# Mutations in a nanobody against a Paenibacillus Knr4/Smi1-like domain-containing protein

Target sequence: MEVTNVHIAALEKALNVKFPSKYSEEMEYISKKISSGNKLVLNNGEDSISIKRVLDMDCEKEESIFQVYTEFRDLMKDGSIPIVNAGYDDYICLYFIDRKLPPKVILWCYERSFESIDYAIFPLAETFEEFIDRIEQVDV

Starting nanobody, numbered sequentially: QVQLQESGGGLVQAGGSLRLSCVASGRIDDFNVMVWFRQAPGKERKFVAAITARGTGYAESVKGRFTISRDNAKNTVHLQMNSLKPEDTAVYYCHSRNRELHKSYWGKGTQVTVSS

In silico complex, binder last:
Amino acid sequence: MEVTNVHIAALEKALNVKFPSKYSEEMEYISKKISSGNKLVLNNGEDSISIKRVLDMDCEKEESIFQVYTEFRDLMKDGSIPIVNAGYDDYICLYFIDRKLPPKVILWCYERSFESIDYAIFPLAETFEEFIDRIEQVDV
Amino acid sequence: QVQLQESGGGLVQAGGSLRLSCVASGRIDDFNVMVWFRQAPGKERKFVAAITARGTGYAESVKGRFTISRDNAKNTVHLQMNSLKPEDTAVYYCHSRNRELHKSYWGKGTQVTVSS
Repeated sequence: MEVTNVHIAALEKALNVKFPSKYSEEMEYISKKISSGNKLVLNNGEDSISIKRVLDMDCEKEESIFQVYTEFRDLMKDGSIPIVNAGYDDYICLYFIDRKLPPKVILWCYERSFESIDYAIFPLAETFEEFIDRIEQVDV
Repeated sequence: QVQLQESGGGLVQAGGSLRLSCVASGRIDDFNVMVWFRQAPGKERKFVAAITARGTGYAESVKGRFTISRDNAKNTVHLQMNSLKPEDTAVYYCHSRNRELHKSYWGKGTQVTVSS
């Protein structure tokens, strides 16, 4: 039984989505790795995508999941929930094609969205579990 | 801290033009993205135009009719709105985003009303 964070429950209600079952546990581990000084990336073929900051689950925190979502939602594809900052205003998002099914994972680029929403989106993973499994530490 | 003040809204007939201005209290630097949004009554806020250090972008519905520009000496961003349509009726908001500090600021908005 995964431990359900009270902030995740509030987010699920506010955003009308269900987060992956181990979301809180996995993301808190990643956040701790970052705060301890480790550099993490998502390996994406020839490119890597930085895992700069895990967005806070507490809706009241600045630059939390909820605050970034409400700030930028009209420039994101419907069903996109930002979860990780990848540098500047580029965000890794859970992408819910169907809000009742598990999400995919995408990269959303704020400045590219000024041209079009579709131009700003890059597929990263078919599942949250795949995304987690592909995160690597690059410092030795 | 940045404070934003919009001006230049008003009532205009379809086919007419308006020029909106957004004056910032602090100096706008290369790390700020300046954006115009609009919100019609009962509808969600929508992107209109943006200007960054690398260039400009426009919502499809306004391309070719609206032009965003920046006067850094006056800490001002402008939105030139030509060939206005009744569908352009909205409150227009100036927005500043510092992408390095992750800070956002909103103006109070200026009403644009386009009559047929």

All structures and outcomes were computed, and none was confirmed experimentally.

## Tyr58 to Trp and Arg97 to Lys

The nanobody's Tyr58 (CDR2) grazed target Phe114. Its Arg97 (CDR3) formed salt bridges with target Glu63 and Asp89, lay against Phe72 and Tyr110, and hydrogen-bonded to Tyr91. Computed against the starting design, the pair was strongly negative for binding, and no reliable pose emerged. Lysine keeps the charge but may not reach as many partners as arginine's guanidinium group.

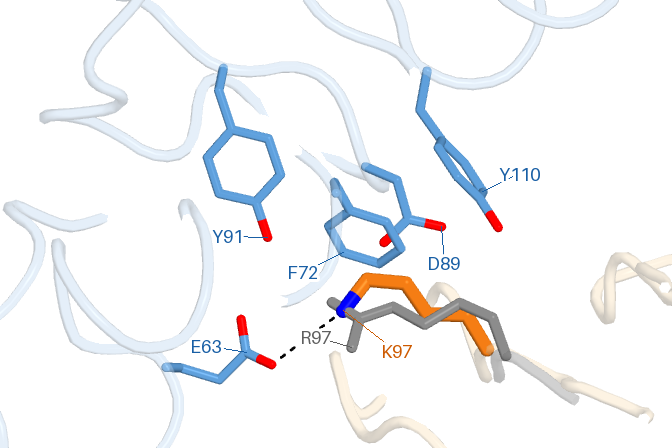
Arg97 to Lys near target Glu63 and Asp89, with old side chains gray, new ones orange and target residues blue. The close-ups each come from a single predicted structure, whose polar contacts are dashed; the discussion ignores those that don't recur across predictions.

## Val35 to Glu and Arg99 to Asn

Val35 (CDR1) brushed target Tyr110 and Phe114; Arg99 (CDR3) met Tyr88 and paired with Glu111. The variant was predicted to roughly match the starting design, which was retained. In a shifted pose, Glu35 hydrogen-bonded to Tyr110, and Asn99 to Asp89 and the Tyr88 backbone, perhaps offsetting the lost salt bridge.

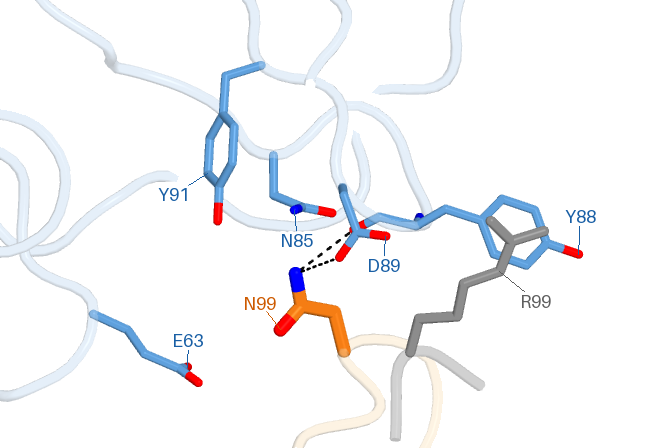
Arg99 to Asn near target Tyr88 and Asp89, with the old binder overlaid on the new pose.

## Val33 to Thr and Ala50 to Ile

Val33 (CDR1) rested against target Tyr110, Glu111 and Phe114, and Ala50 (CDR2) against Phe114. With these mutations, the nanobody was expected to bind far worse and could not be placed reliably. Added polarity or crowding beside the aromatic rings may have been responsible.

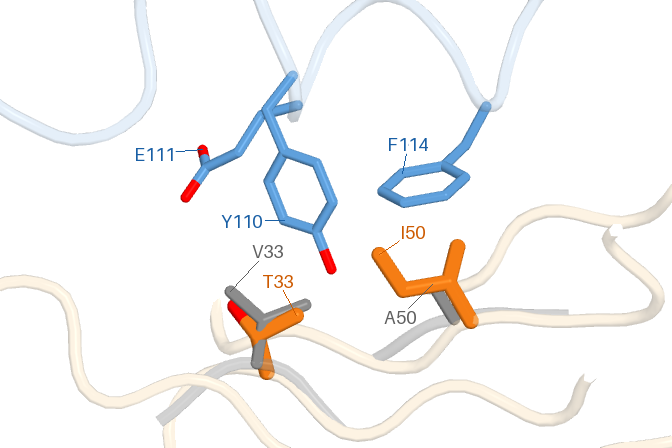
Val33 to Thr and Ala50 to Ile near target Tyr110 and Phe114.

## Gly57 to Lys and Arg97 to His

Gly57 (CDR2) lay at the edge of target Phe114, while Arg97 bridged Glu63 and Asp89. The modelled complex was much weaker than the starting one, with no dependable pose. Histidine, shorter and mostly neutral, probably could not span both acids.

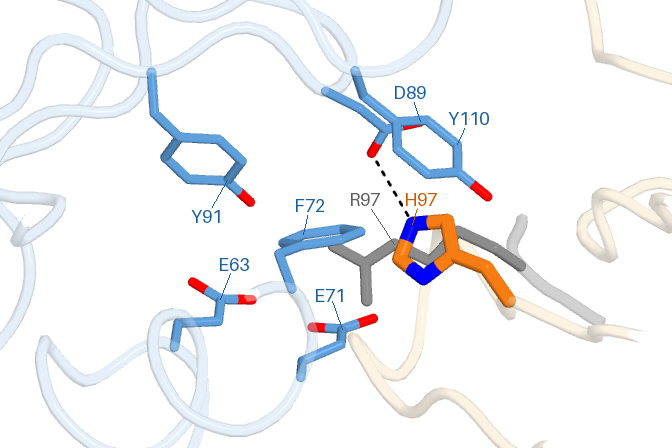
Arg97 to His near target Glu63 and Asp89.

## Val33 to Phe and Arg99 to Ile

Val33 contacted target Tyr110, Glu111 and Phe114, and Arg99 contacted Tyr88 and Glu111. The computed effect on binding was positive, and this variant became the working design. Phe33 kept valine's partners, Ile99 nestled against Tyr88, Asp89 and Tyr110, and the nanobody's Phe31 gained contact with Tyr88. Better nonpolar packing plausibly outweighed the loss of the Glu111 salt bridge and of hydrogen bonds from Arg45 and Arg97.

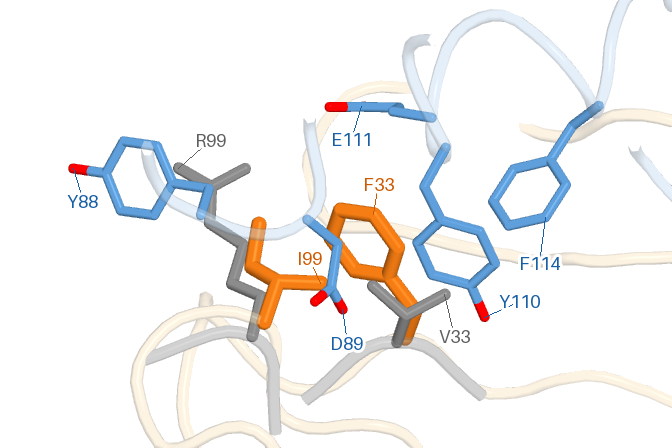
Val33 to Phe and Arg99 to Ile near target Tyr88, Tyr110 and Phe114.

## Gly57 to Ser and Tyr58 to Phe

Both nanobody residues only skimmed target Phe114. The working design was predicted to remain much the better binder, and the variant's pose was uncertain. Such faint contacts did not explain the loss, although the loop may need glycine's flexibility at 57.

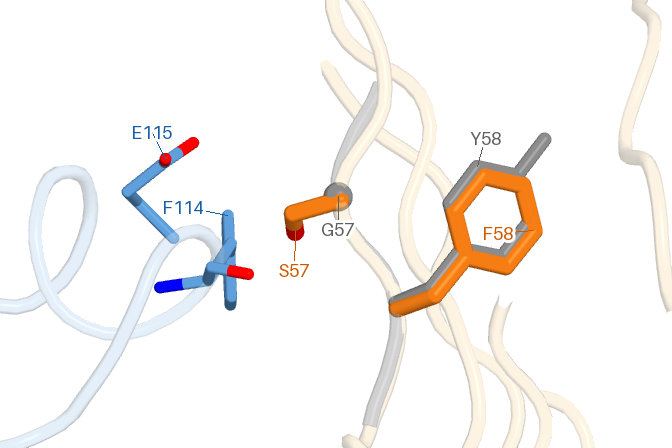
Gly57 to Ser and Tyr58 to Phe near target Phe114 and Glu115, overlaid on the earlier pose.

## His95 to Arg and Arg97 to Lys

In CDR3, His95 hydrogen-bonded to target Glu71, and Arg97 engaged Glu63 and Asp89. The mutated nanobody was expected to bind much worse and lacked a credible pose. Positive charge alone was apparently insufficient for this acidic patch.

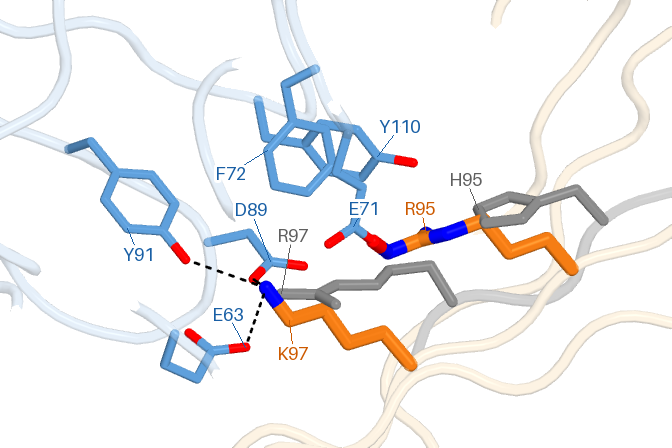
His95 to Arg and Arg97 to Lys near target Glu63, Glu71 and Asp89.

## Gly57 to Ala and Arg97 to Lys

Gly57 bordered target Phe114, and Arg97 lay against Phe72 and Tyr110 while holding its salt bridges. The predicted complex was far weaker than the working design's, and its geometry was unresolved. Lysine had now fared poorly with different partner mutations, suggesting a need for arginine itself.

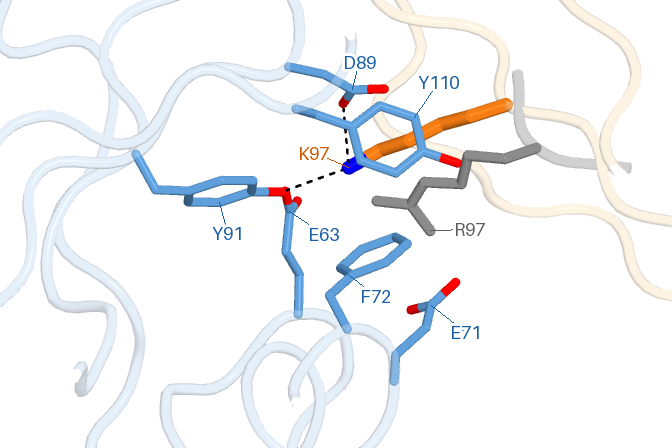
Arg97 to Lys near target Glu63, Phe72, Asp89 and Tyr110.

## Phe33 to Val and Tyr58 to Gly

Phe33 sat against target Tyr110, Glu111 and Phe114, while Tyr58 made marginal contact with Phe114. The pair was computed to favor binding and was carried into the working design. Val33 retained both aromatic partners, and Gly58 formed a backbone-to-backbone hydrogen bond with Phe114. Removing the tyrosine ring may have let the chains approach, compensating for lost framework contacts with target Arg73 and Asp74.

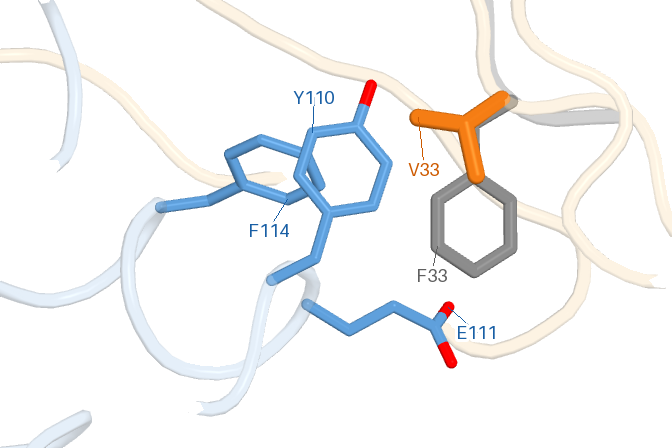
Phe33 to Val near target Tyr110, Glu111 and Phe114.

## Arg97 to Gln and Ser104 to Asn

Arg97 paired with target Glu63 and Asp89, and Ser104 (CDR3) hydrogen-bonded to Glu71. The working design was predicted to outperform this variant by far. No trustworthy pose remained, perhaps because neutral glutamine cannot form salt bridges.

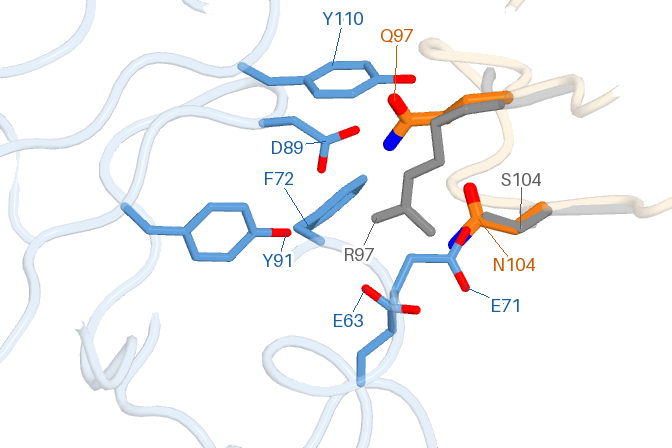
Arg97 to Gln and Ser104 to Asn near target Glu63, Glu71 and Asp89, overlaid on the earlier pose.

## Phe31 to Leu and Arg97 to Ser

Phe31 (CDR1) leaned on target Tyr88, and Arg97 linked Glu63, Asp89 and Tyr91. After mutation, much poorer binding was expected, with no settled placement. Serine probably left those partners beyond reach, obscuring any effect of leucine.

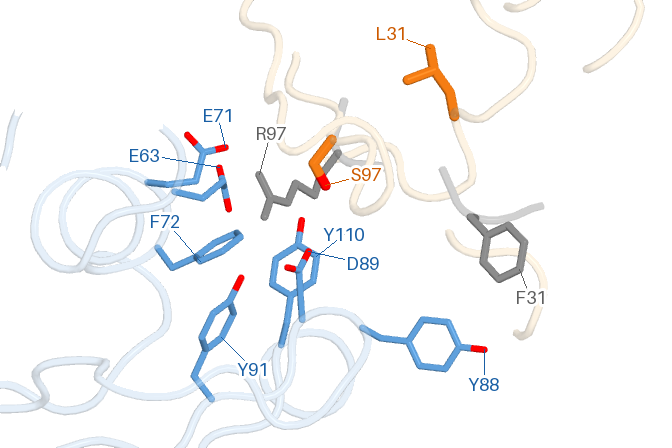
Phe31 to Leu and Arg97 to Ser near target Glu63, Tyr88 and Asp89, overlaid on the earlier pose.

## Phe31 to His and Arg97 to Gln

Phe31 again started against target Tyr88, and Arg97 between Glu63 and Asp89. The modelled complex was much less tight than the working design's, and its pose was doubtful. Keeping a ring at 31 apparently could not compensate for losing arginine.

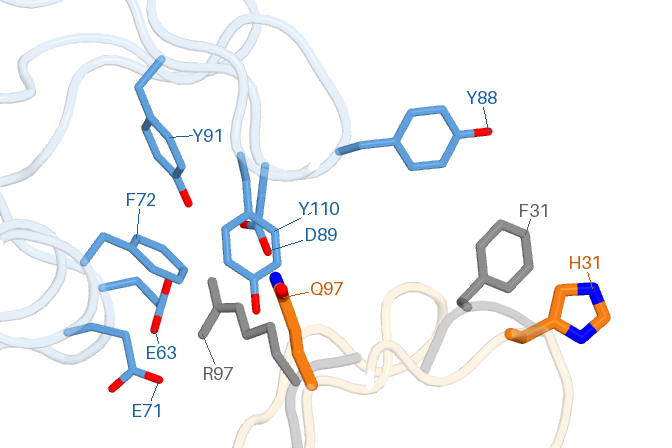
Phe31 to His and Arg97 to Gln near target Glu63, Tyr88 and Asp89, overlaid on the earlier pose.

## Asn98 to Pro and His102 to Ser

In CDR3, Asn98 had no consistent target partner, whereas His102 contacted Glu63 and Tyr88 and hydrogen-bonded to Asp89. The computed effect on binding was strongly negative. Ser102 made only glancing contacts, and the nanobody's Phe31 and Val33 lost Tyr88 and Tyr110, respectively. Serine was probably too small, and proline may have distorted the loop.

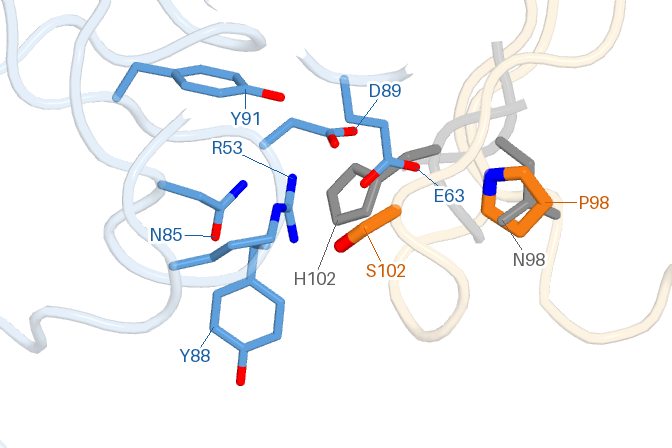
Asn98 to Pro and His102 to Ser near target Glu63, Tyr88 and Asp89.

## Ala50 to Lys and Ile99 to Phe

Ala50 abutted target Phe114, and Ile99 fitted against Tyr88, Asp89 and Tyr110. The working design was predicted to stay far ahead as a binder. The variant had no reliable pose, and either larger side chain could have crowded its site.

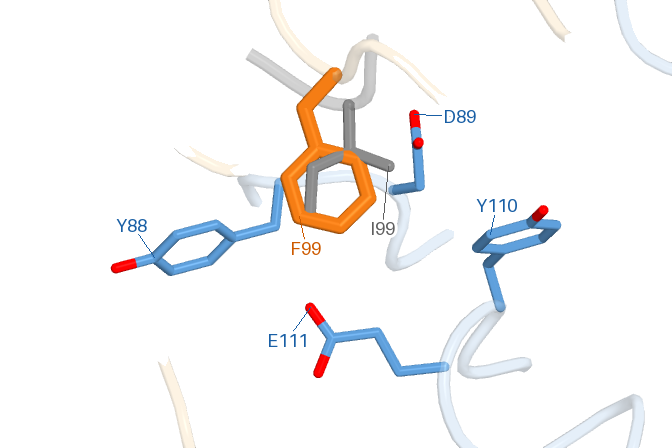
Ile99 to Phe near target Tyr88, Asp89 and Tyr110.

## Val35 to Leu and Gly58 to Arg

Val35 touched target Phe114, and Gly58 bonded to its backbone. The variant was expected to bind about equally well and was not adopted. Leu35 and Arg58 preserved both interactions, suggesting that the backbone bond mattered more than glycine itself.

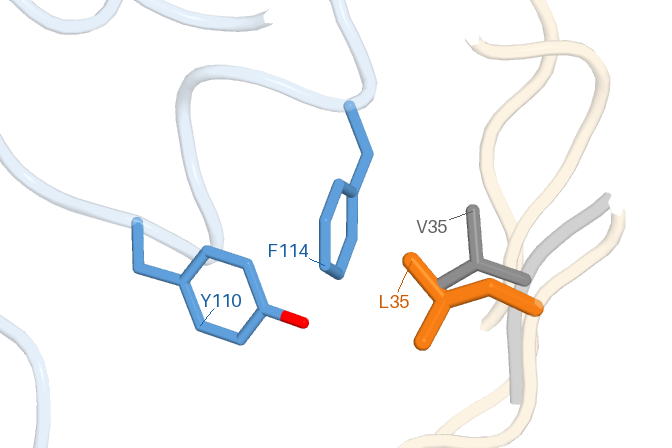
Val35 to Leu near target Tyr110 and Phe114.

## Ile99 to Arg and His102 to Arg

Both nanobody residues contacted target Tyr88 and Asp89. The predicted complex was far weaker than the working design's. Arg99 regained its salt bridge with Glu111, and Arg102 formed one with Glu63 but approached the target's Arg53. That repulsion may have contributed, along with the loss of Phe31's packing and Gly58's backbone bond.

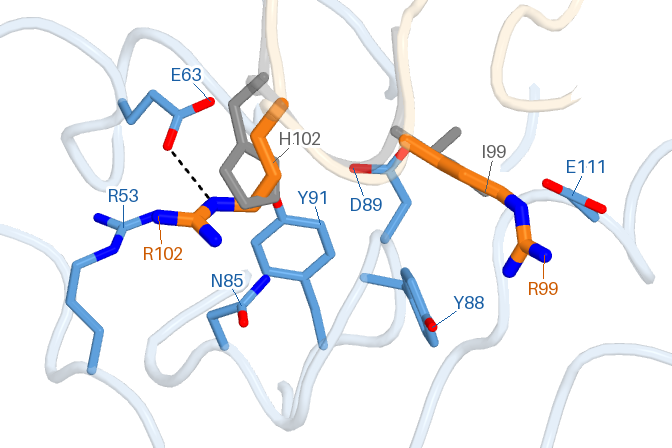
Ile99 to Arg and His102 to Arg near target Arg53, Glu63, Tyr88 and Glu111.

## Phe31 to Thr and Ser104 to Tyr

Phe31 lay on target Tyr88, and Ser104 bonded to Glu71. The pair was computed to harm binding greatly, leaving the pose undetermined. Threonine may have covered too little of Tyr88, or tyrosine may have overfilled serine's place.

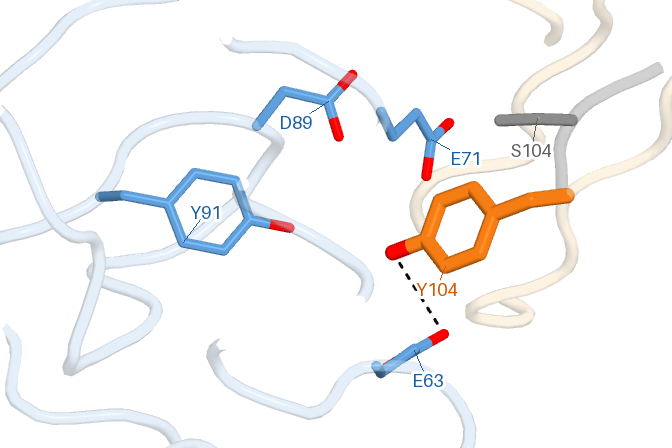
Ser104 to Tyr near target Glu63 and Glu71.

## Gly57 to Arg and Gly58 to Phe

Gly57 grazed target Phe114, and Gly58 hydrogen-bonded to its backbone. The working design was predicted to be much the stronger binder. Arg57 only brushed Glu115, and Phe58 made no consistent contact, so the lost backbone bond was a likely factor.

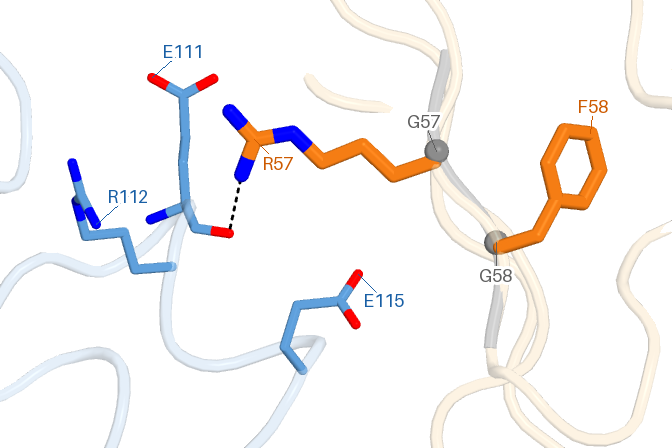
Gly57 to Arg and Gly58 to Phe near target Glu111, Arg112 and Glu115, with the old binder overlaid on the new pose.

## The resulting design

The best design differed from the start by Tyr58 to Gly and Arg99 to Ile. It was predicted to bind far better, with a confidently modelled interface.

Final sequence: QVQLQESGGGLVQAGGSLRLSCVASGRIDDFNVMVWFRQAPGKERKFVAAITARGTGGAESVKGRFTISRDNAKNTVHLQMNSLKPEDTAVYYCHSRNIELHKSYWGKGTQVTVSS

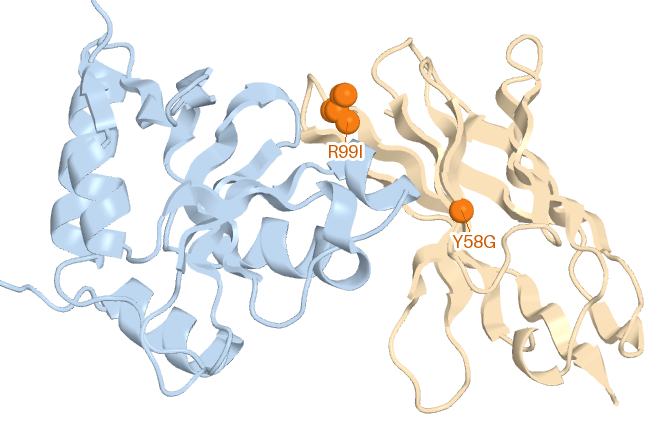
The final complex, with the target pale blue, the nanobody pale orange and changed side chains as orange spheres.

Because mutations came in pairs, individual preferences remained inferences. The predictions favored arginine at nanobody position 97, spanning target Glu63 and Asp89 beside Phe72 and Tyr110; every variant replacing it lost a reliable pose. They also favored His95 and Ser104 as hydrogen-bond partners for Glu71, and Phe31, Ile99 and His102 around Tyr88. The nanobody's Arg45 and Arg54 supplied salt bridges to Asp74 and Glu111.

Around target Phe114, the predictions favored nonpolar side chains at nanobody positions 33 and 47, a small Ala50, a flexible Gly57, and a backbone hydrogen bond from position 58, which glycine or arginine provided. Position 35 was more tolerant. The changes to avoid were replacing Arg97 or Gly57, adding bulk at 50 or 104, shrinking Phe31 or His102, and placing positive charge near the target's Arg53.